Client: My target is a HutD/Ves family protein from Caulobacteraceae: MITTVLPASERTATPWKNGGGVTREVAVWPPGSGLDDFDWRVSMAEVREPGAFSLFPGVERCLTVIEGGLRLTFGGGRAVSLNARSEPSIFPGDRACHGLPVGGAVVDLNVMVRRGRFRSQVERLSNARWRPIGDVALLIALEPLSVIEETRSDHRTTLGVLDGLICAFAPAPPPPTLQVGGRALGVSISAL

My starting design is a 64-residue minibinder: MRIPPLQFRSPDGKKTTVAWPFARLRGSRPRRKRELRRVVRRVRAKGYTLPPEQAELVRRILAE

Predicted structure:
């Protein structure tokens, strides 16, 4: 397994045009892709003001709240309320969606994949053994923590708050189990 | 087909991006080769580079 640390401090902040928030890209595939041509994209948003989400044709979106409370309202009037304990919310990225921060600014993780070409899964982890299912695994630390490859206990990686660890699985045996020594989000992405 | 994780260097040289996952791509060998070719072409067009040994490996894989 080959790992790369994605330091939170290296992310480029992109303020929203309306001033209501900021987006930071965590990872994108292929490298160098923009919003029009990614296969999959992982980003963090800080949402300070209510607003409509951008539409992404042919994208499935998975939103996970890291901090705060966020109310999503979809076309047709359906609404969900999310907080830092809620399960990830999966919805079409090409369907109208309005976000309302509740009780302050929200930090959330967004995983976007091309429908029919990729599948994603996001899991909340807390002092857990994690076996990624997908072709690509990405951990986002929610607090300072260590990650240990279970069969290679001499391979320890330390992550700070909101640091990422992207894991590439070589053509070797099944993906290893990771010991995650704290709270994290585990992202799995699979090609279909 | 076995494609190791590829390490692309950004145009400004400040970042290395791991361009995985080709080793587990589903589909026929010709389809997987087309996807590898597509990705390498796109990242090079954006100014990313491969280390020389990885560039040689990619050339060999695509020639098979």
């Amino acid at each position: 397994m080959i790992t790369t640390v994605l330091p939170a401090s290296e992310r480029t902040a992109t303020p929203w045009k309306n001033g209501g928030g900021v987006t930071r890209e965590v990872a994108v595939w292929p490298p160098g892709s923009g919003l029009d041509d990614f296969d999959w994209r992982v980003s963090m948003a800080e949402v300070r003001e209510p607003g409509a989400f951008s539409l992404f044709p042919g994208v499935e979106r998975c939103l996970t709240v890291i901090e705060g409370g966020l109310r999503l309202t979809f076309g047709g009037g359906r609404a969900v309320s999310l907080n830092a304990r809620s399960e990830p919310s999966i919805f079409p990225g090409d369907r109208a969606c309005h976000g309302l921060p509740v009780g302050g600014a929200v930090v959330d993780l967004n995983v976007m994949v091309r429908r029919g070409r990729f599948r994603s899964q996001v899991e909340r982890l807390s002092n857990a053994r994690w076996r990624p299912i997908g072709d690509v695994a990405l951990l986002i630390a929610l607090e300072p923590l260590s990650v240990i490859e279970e069969t290679r206990s001499d391979h320890r990686t330390t992550l700070g708050v909101l640091d990422g660890l992207i894991c590439a699985f070589a053509p070797a045996p099944p993906p290893p189990t990771l010991q995650v020594g704290g709270r994290a989000l585990g992202v799995s992405i699979s090609a279909l | 087909m076995r494609i190791p994780p590829l390490q692309f260097r950004s145009p400004d040289g400040k970042k290395t991006t791991v361009a995985w996952p080709f080793a587990r791509l589903r589909g026929s060998r010709p389809r997987r080769k087309r996807e590898l070719r597509r990705v390498v072409r796109r990242v090079r067009a954006k100014g990313y580079t491969l280390p020389p040994e990885q560039a040689e490996l990619v050339r060999r894989i695509l020639a098979e």

What is the site like?

Consultant: It centres on the target's W29 and the following P30, P31 and G32, with acidic D37 and D39 and hydrophobic W40, F118 and V136 also contributing. All structures and binding changes here are computed, not measured. Each candidate is compared with the reference, the best design so far.

Client: Binder T16 grazes target T4, while T17 rests on target P31 and K46 hydrogen-bonds to target G32. Does T16H/T17P/K46R lose affinity?

Consultant: No, it gains predicted affinity and becomes the reference. H16 hydrogen-bonds to the target's V28 backbone and touches W29 and P31. P17 meets target T4 and L6, and R46 adds a salt bridge to target D37. Any of these could contribute.

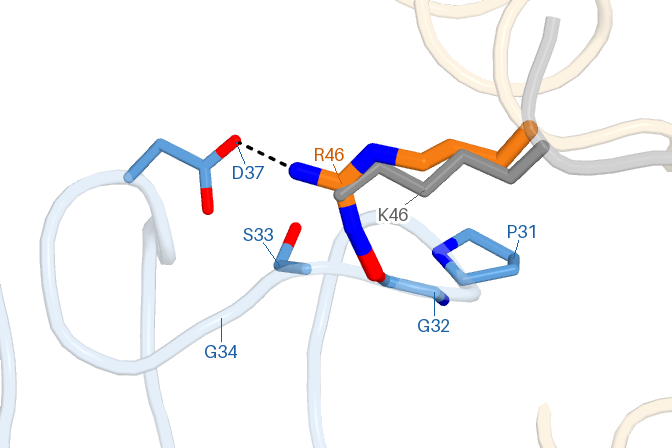
K46R near target G32 and D37, with the old side chain gray, the new orange and the target blue. These views use one predicted model apiece and draw its polar contacts as dashes; the text follows the consensus of the predictions, so the two can differ.

Client: Binder H16 and R46 hold those contacts, and V39 lies against target W29 and P30. Your verdict on H16Y/V39W/R46N: tighter, looser or the same?

Consultant: Much looser, as modelled. Y16 keeps the backbone bond but leaves target W29, W39 trades target P30 for D39, and N46 loses the salt bridge. The losses probably outweigh the new contacts.

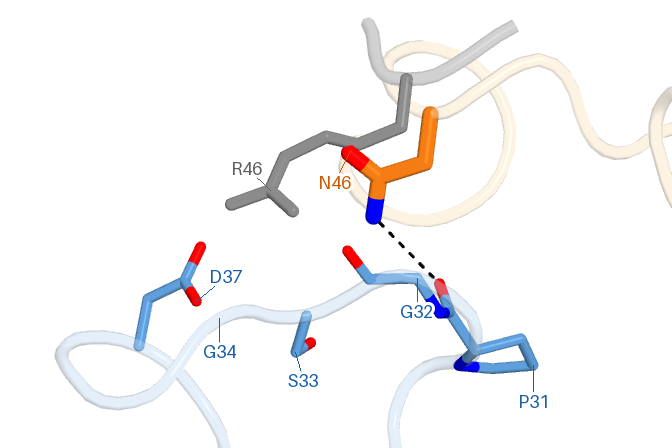
R46N beside target P31, G32 and D37.

Client: Binder Q7 and R32 have no steady partners, and V43 touches target P31. Is Q7T/R32Q/V43A likely to strengthen binding?

Consultant: Yes, that is the prediction, so this becomes the reference. A43 still touches target P31, T7 and Q32 remain unengaged, and binder W20 gains target W40 and F118. A smaller residue at 43 may let the binder settle, though its effect isn't isolated.

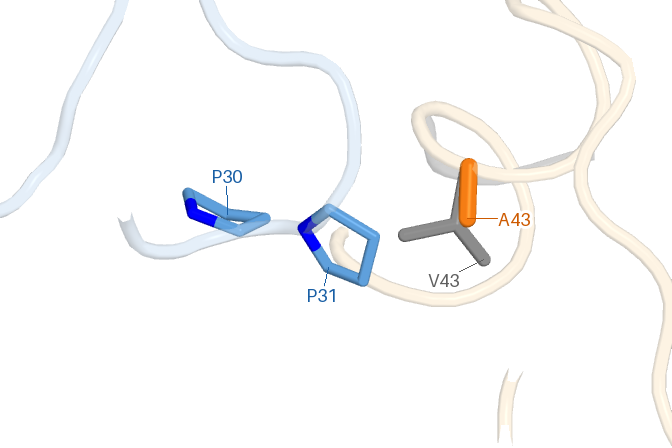
V43A beside target P30 and P31.

Client: Binder A19 only brushes target A168. Which word fits binding with A19I: stronger or weaker?

Consultant: Weaker, by a large predicted margin. I19 makes only glancing contacts, and binder H16 loses target V28 and W29. The added bulk seems to displace the loop.

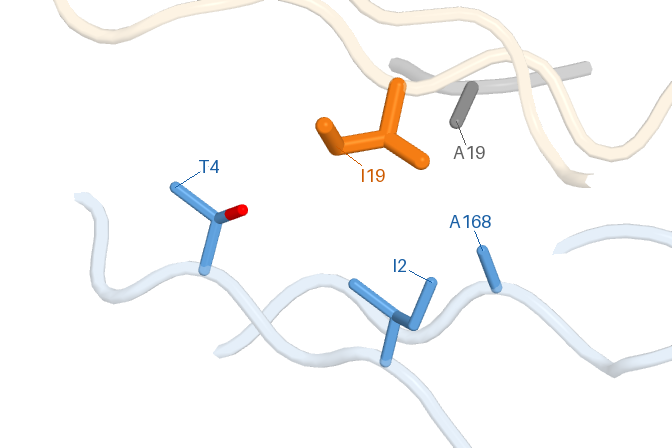
A19I near target I2, T4 and A168.

Client: Binder H16 bonds to target V28, A43 touches target P31, and R46 pairs with target D37. With H16L/A43V/R46K, would the complex be more or less stable?

Consultant: Far less stable in the model. V43 keeps target P31, but L16 merely skims target T4, and K46 loses its hydrogen bond and salt bridge. Weakening two anchors probably explains it.

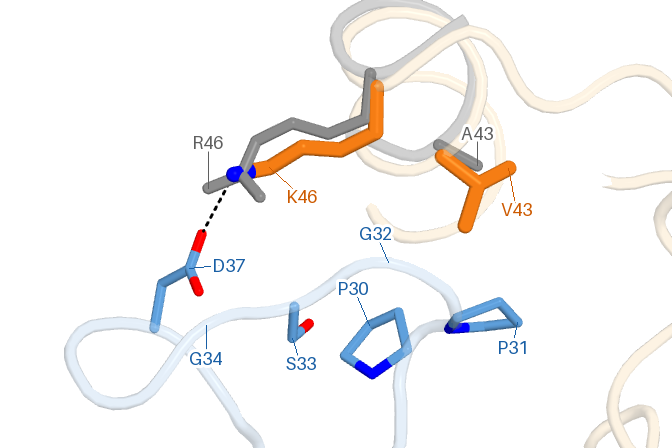
R46K and A43V near target P31, G32 and D37.

Client: Binder W20 nestles among target W29, W40, F118, D135, V136, I189 and A191. Is W20F enhancing, neutral or detrimental?

Consultant: Detrimental to predicted affinity. F20 retains only target W29, suggesting that the smaller ring cannot span this largely hydrophobic pocket.

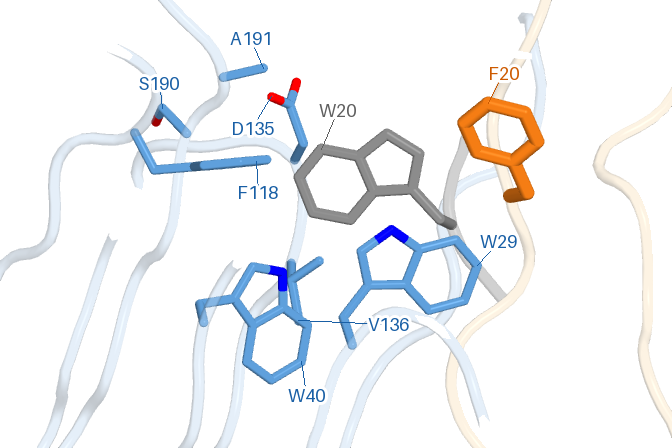
W20F among target W29, W40, F118 and V136.

Client: Binder H16 bonds to target V28, W20 fills that pocket, and Y48 covers target P31 and G32. Does H16F/W20I/Y48L lose affinity?

Consultant: Yes, a large loss is predicted, and no reliable binding arrangement emerges. Disturbing several packing sites together may be responsible.

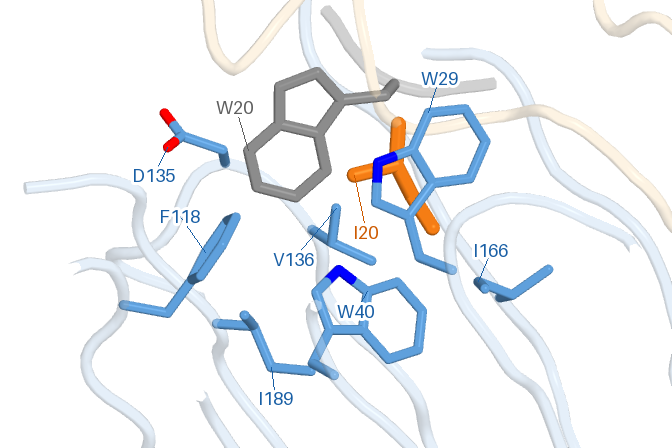
W20I with target W29, W40, F118 and I189.

Client: Binder R9 has no lasting target contact. Is binding with R9I tighter, looser or the same?

Consultant: Tighter, by prediction, making this the reference. I9 has no steady partner either, so the contacts don't explain the gain.

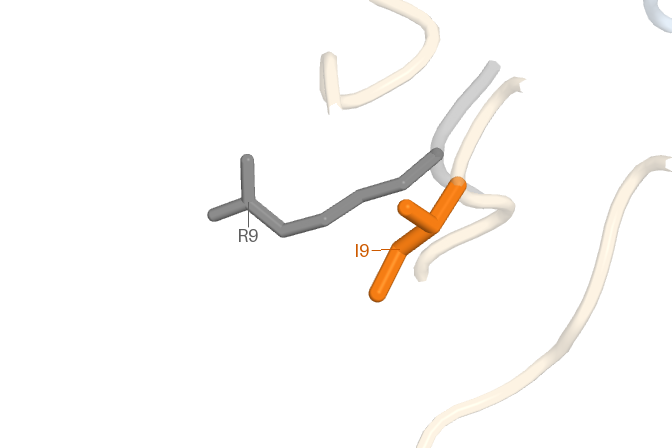
R9I, with no target residue close enough to draw.

Client: Binder A19 now touches target I2, R38 pairs with target D39, and Y48 covers target P31 and G32. Is A19I/R38Y/Y48I likely to strengthen binding?

Consultant: No, it is expected to weaken it greatly. The binder shifts: I19 reaches target W29, W40 and I166, Y38 hydrogen-bonds to target D39, and I48 makes little contact. Binder H16 loses its backbone bond, as with A19I alone, so crowding may contribute.

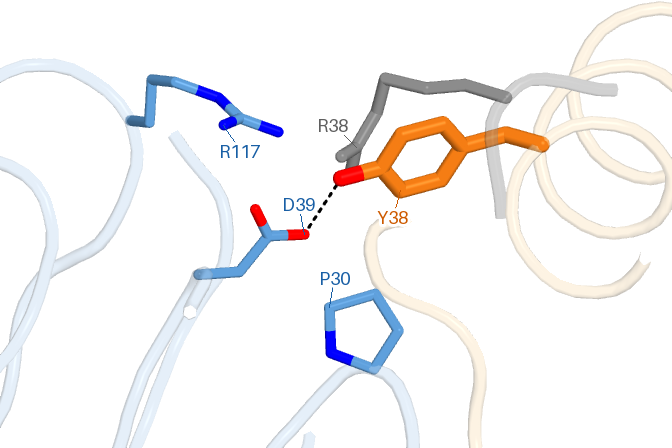
R38Y near target P30, D39 and R117.

Client: Binder F8 lies on target W29 and P31, P17 on target T4 and L6, and A19 on target I2. Stronger or weaker with F8N/P17S/A19L?

Consultant: Much weaker in the prediction, which cannot place the binder with confidence. Removing two rings while enlarging position 19 plausibly spoils the loop's fit.

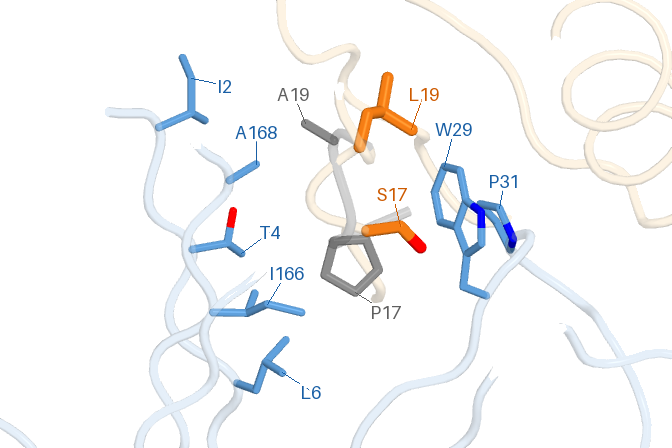
A19L and P17S with target I2, T4, L6 and W29.

Client: Binder F8 has that same packing, R42 pairs with target D37 and D39, and R46 with target D37. Would F8V/R42S/R46S make the complex more or less stable?

Consultant: Far less stable, as computed, with no trustworthy placement. Serines cannot replace those salt bridges, though losing F8 could also account for it.

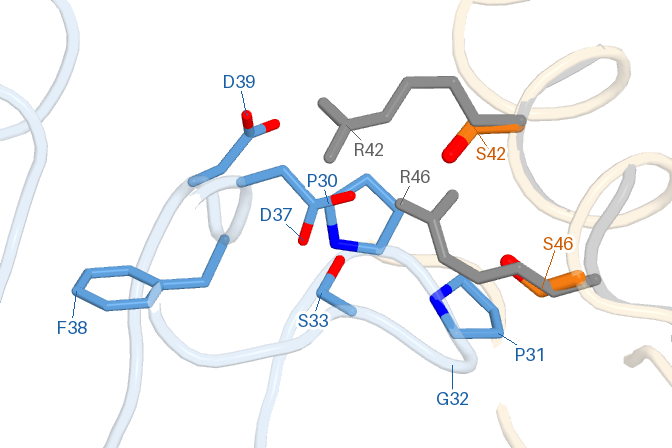
R42S and R46S near target D37 and D39, with the variant laid onto the earlier design's pose.

Client: The binder's own P30, in its first helix, has no steady target contact. How would you classify P30E: enhancing, neutral or detrimental?

Consultant: Strongly detrimental in the model. E30 finds no partner, while binder R24 loses its packing against target D135 and its bond to target A170, gaining P175. Proline's rigidity may help position the preceding loop.

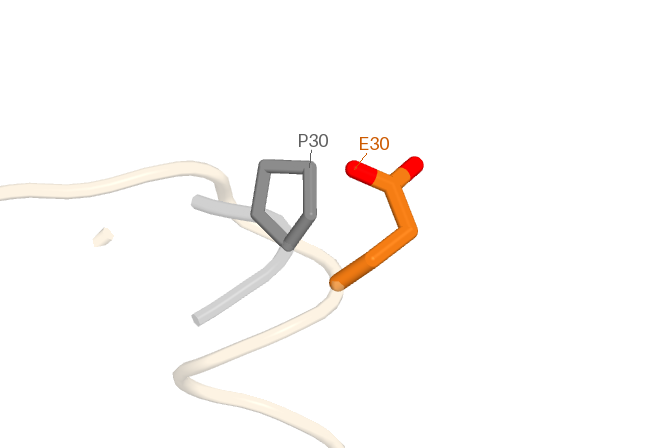
Binder P30E, with no target residue near enough to show.

Client: Binder V18 touches target W29 and W40, P21 meets target D135, and V39 meets target W29 and P30. Does V18D/P21A/V39Y lose affinity?

Consultant: Yes, predicted affinity falls sharply, and the binder's position becomes uncertain. A charge against two tryptophans is a plausible cause, but the substitutions aren't separated.

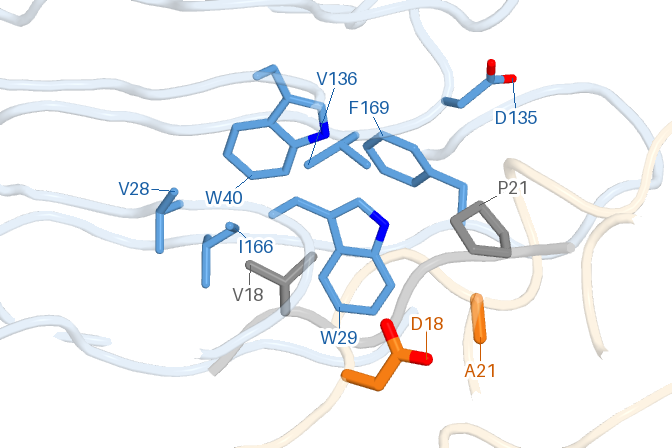
V18D and P21A with target W29, W40 and D135.

Client: Binder R2 touches target P171, P21 touches target D135, and R38 pairs with target D39. Your verdict on R2I/P21I/R38E?

Consultant: Far looser, as predicted. Binder I2 keeps its contact and I21 moves to target V136 and A168, but E38 loses the salt bridge and binder H16 leaves target V28 and W29. Charge reversal and loop displacement could both matter.

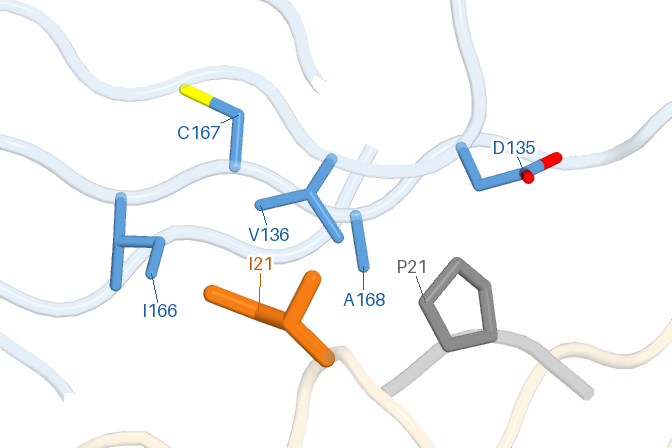
P21I near target D135, V136 and A168, with the old binder laid onto the new pose.

Client: Binder F8 rests against target W29 and P31. Is F8I alone likely to strengthen binding?

Consultant: No, modelled binding is much weaker, with no dependable pose. A branched side chain apparently cannot replace a flat ring here.

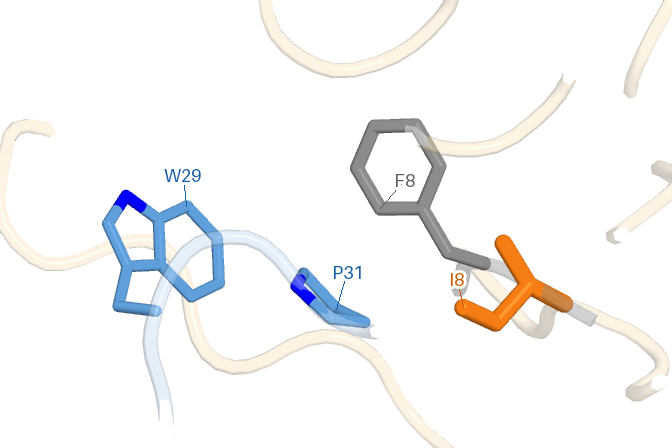
F8I beside target W29 and P31.

Client: Binder H16 bonds to target V28, P17 touches target T4 and L6, and R31 bonds to the target's L192 backbone. Stronger or weaker with H16F/P17Q/R31V?

Consultant: Much weaker, by prediction. F16 keeps only target P31, Q17 moves to target I2, and V31 disengages. Binder W20 also loses target W40 and F118, suggesting the disruption spreads along the loop.

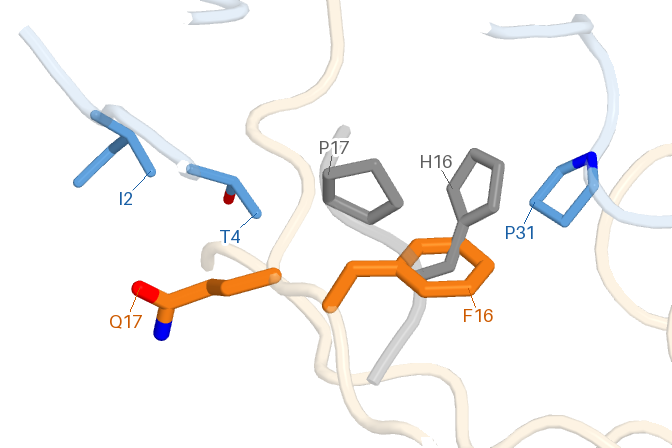
H16F and P17Q near target I2, T4 and P31, with the old binder laid onto the new pose.

Client: If F8Y replaced the binder's ring against target W29 and P31, would the complex be more or less stable?

Consultant: Far less stable, as modelled. Y8 keeps only target P31, the binder shifts, and its H16 loses target V28 and W29. The extra hydroxyl probably lacks room or a polar partner.

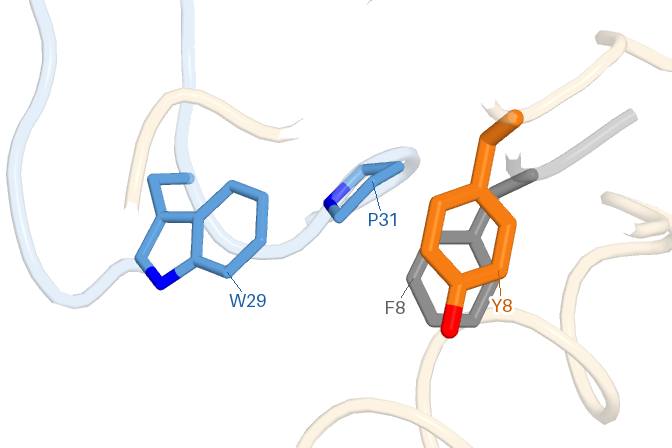
F8Y beside target W29 and P31.

Client: Which design comes out best overall?

Consultant: The one carrying Q7T/R9I/T16H/T17P/R32Q/V43A/K46R, with a confidently modelled interface and far better predicted binding than the start: MRIPPLTFISPDGKKHPVAWPFARLRGSRPRQKRELRRVVRRARARGYTLPPEQAELVRRILAE

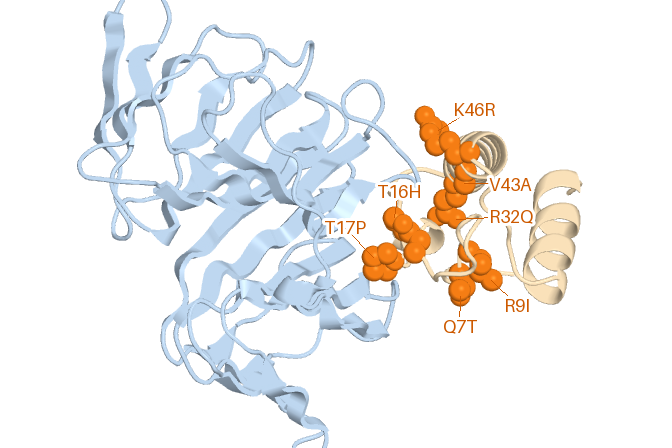
The final complex, with the target pale blue, the binder pale orange and side chains differing from the start as orange spheres.

Client: What does this target want from a binder?

Consultant: The predictions favor closely fitted rings around target W29. Single substitutions give the clearest evidence: the binder does best with phenylalanine at 8, tryptophan at 20, a small alanine at 19 and, away from direct contact, proline at 30 and isoleucine at 9.

Combined substitutions suggest, less firmly, keeping binder H16 against the target's V28 backbone, P17 on target T4 and L6, and V18, V39, A43 and Y48 along the target's W29 to G32 stretch. Binder arginines at 38, 42 and 46 complement target D37 and D39.

The predictions argue against enlarging position 19, shrinking 20, removing or hydroxylating the ring at 8, and stripping positive charge from the helix facing those aspartates.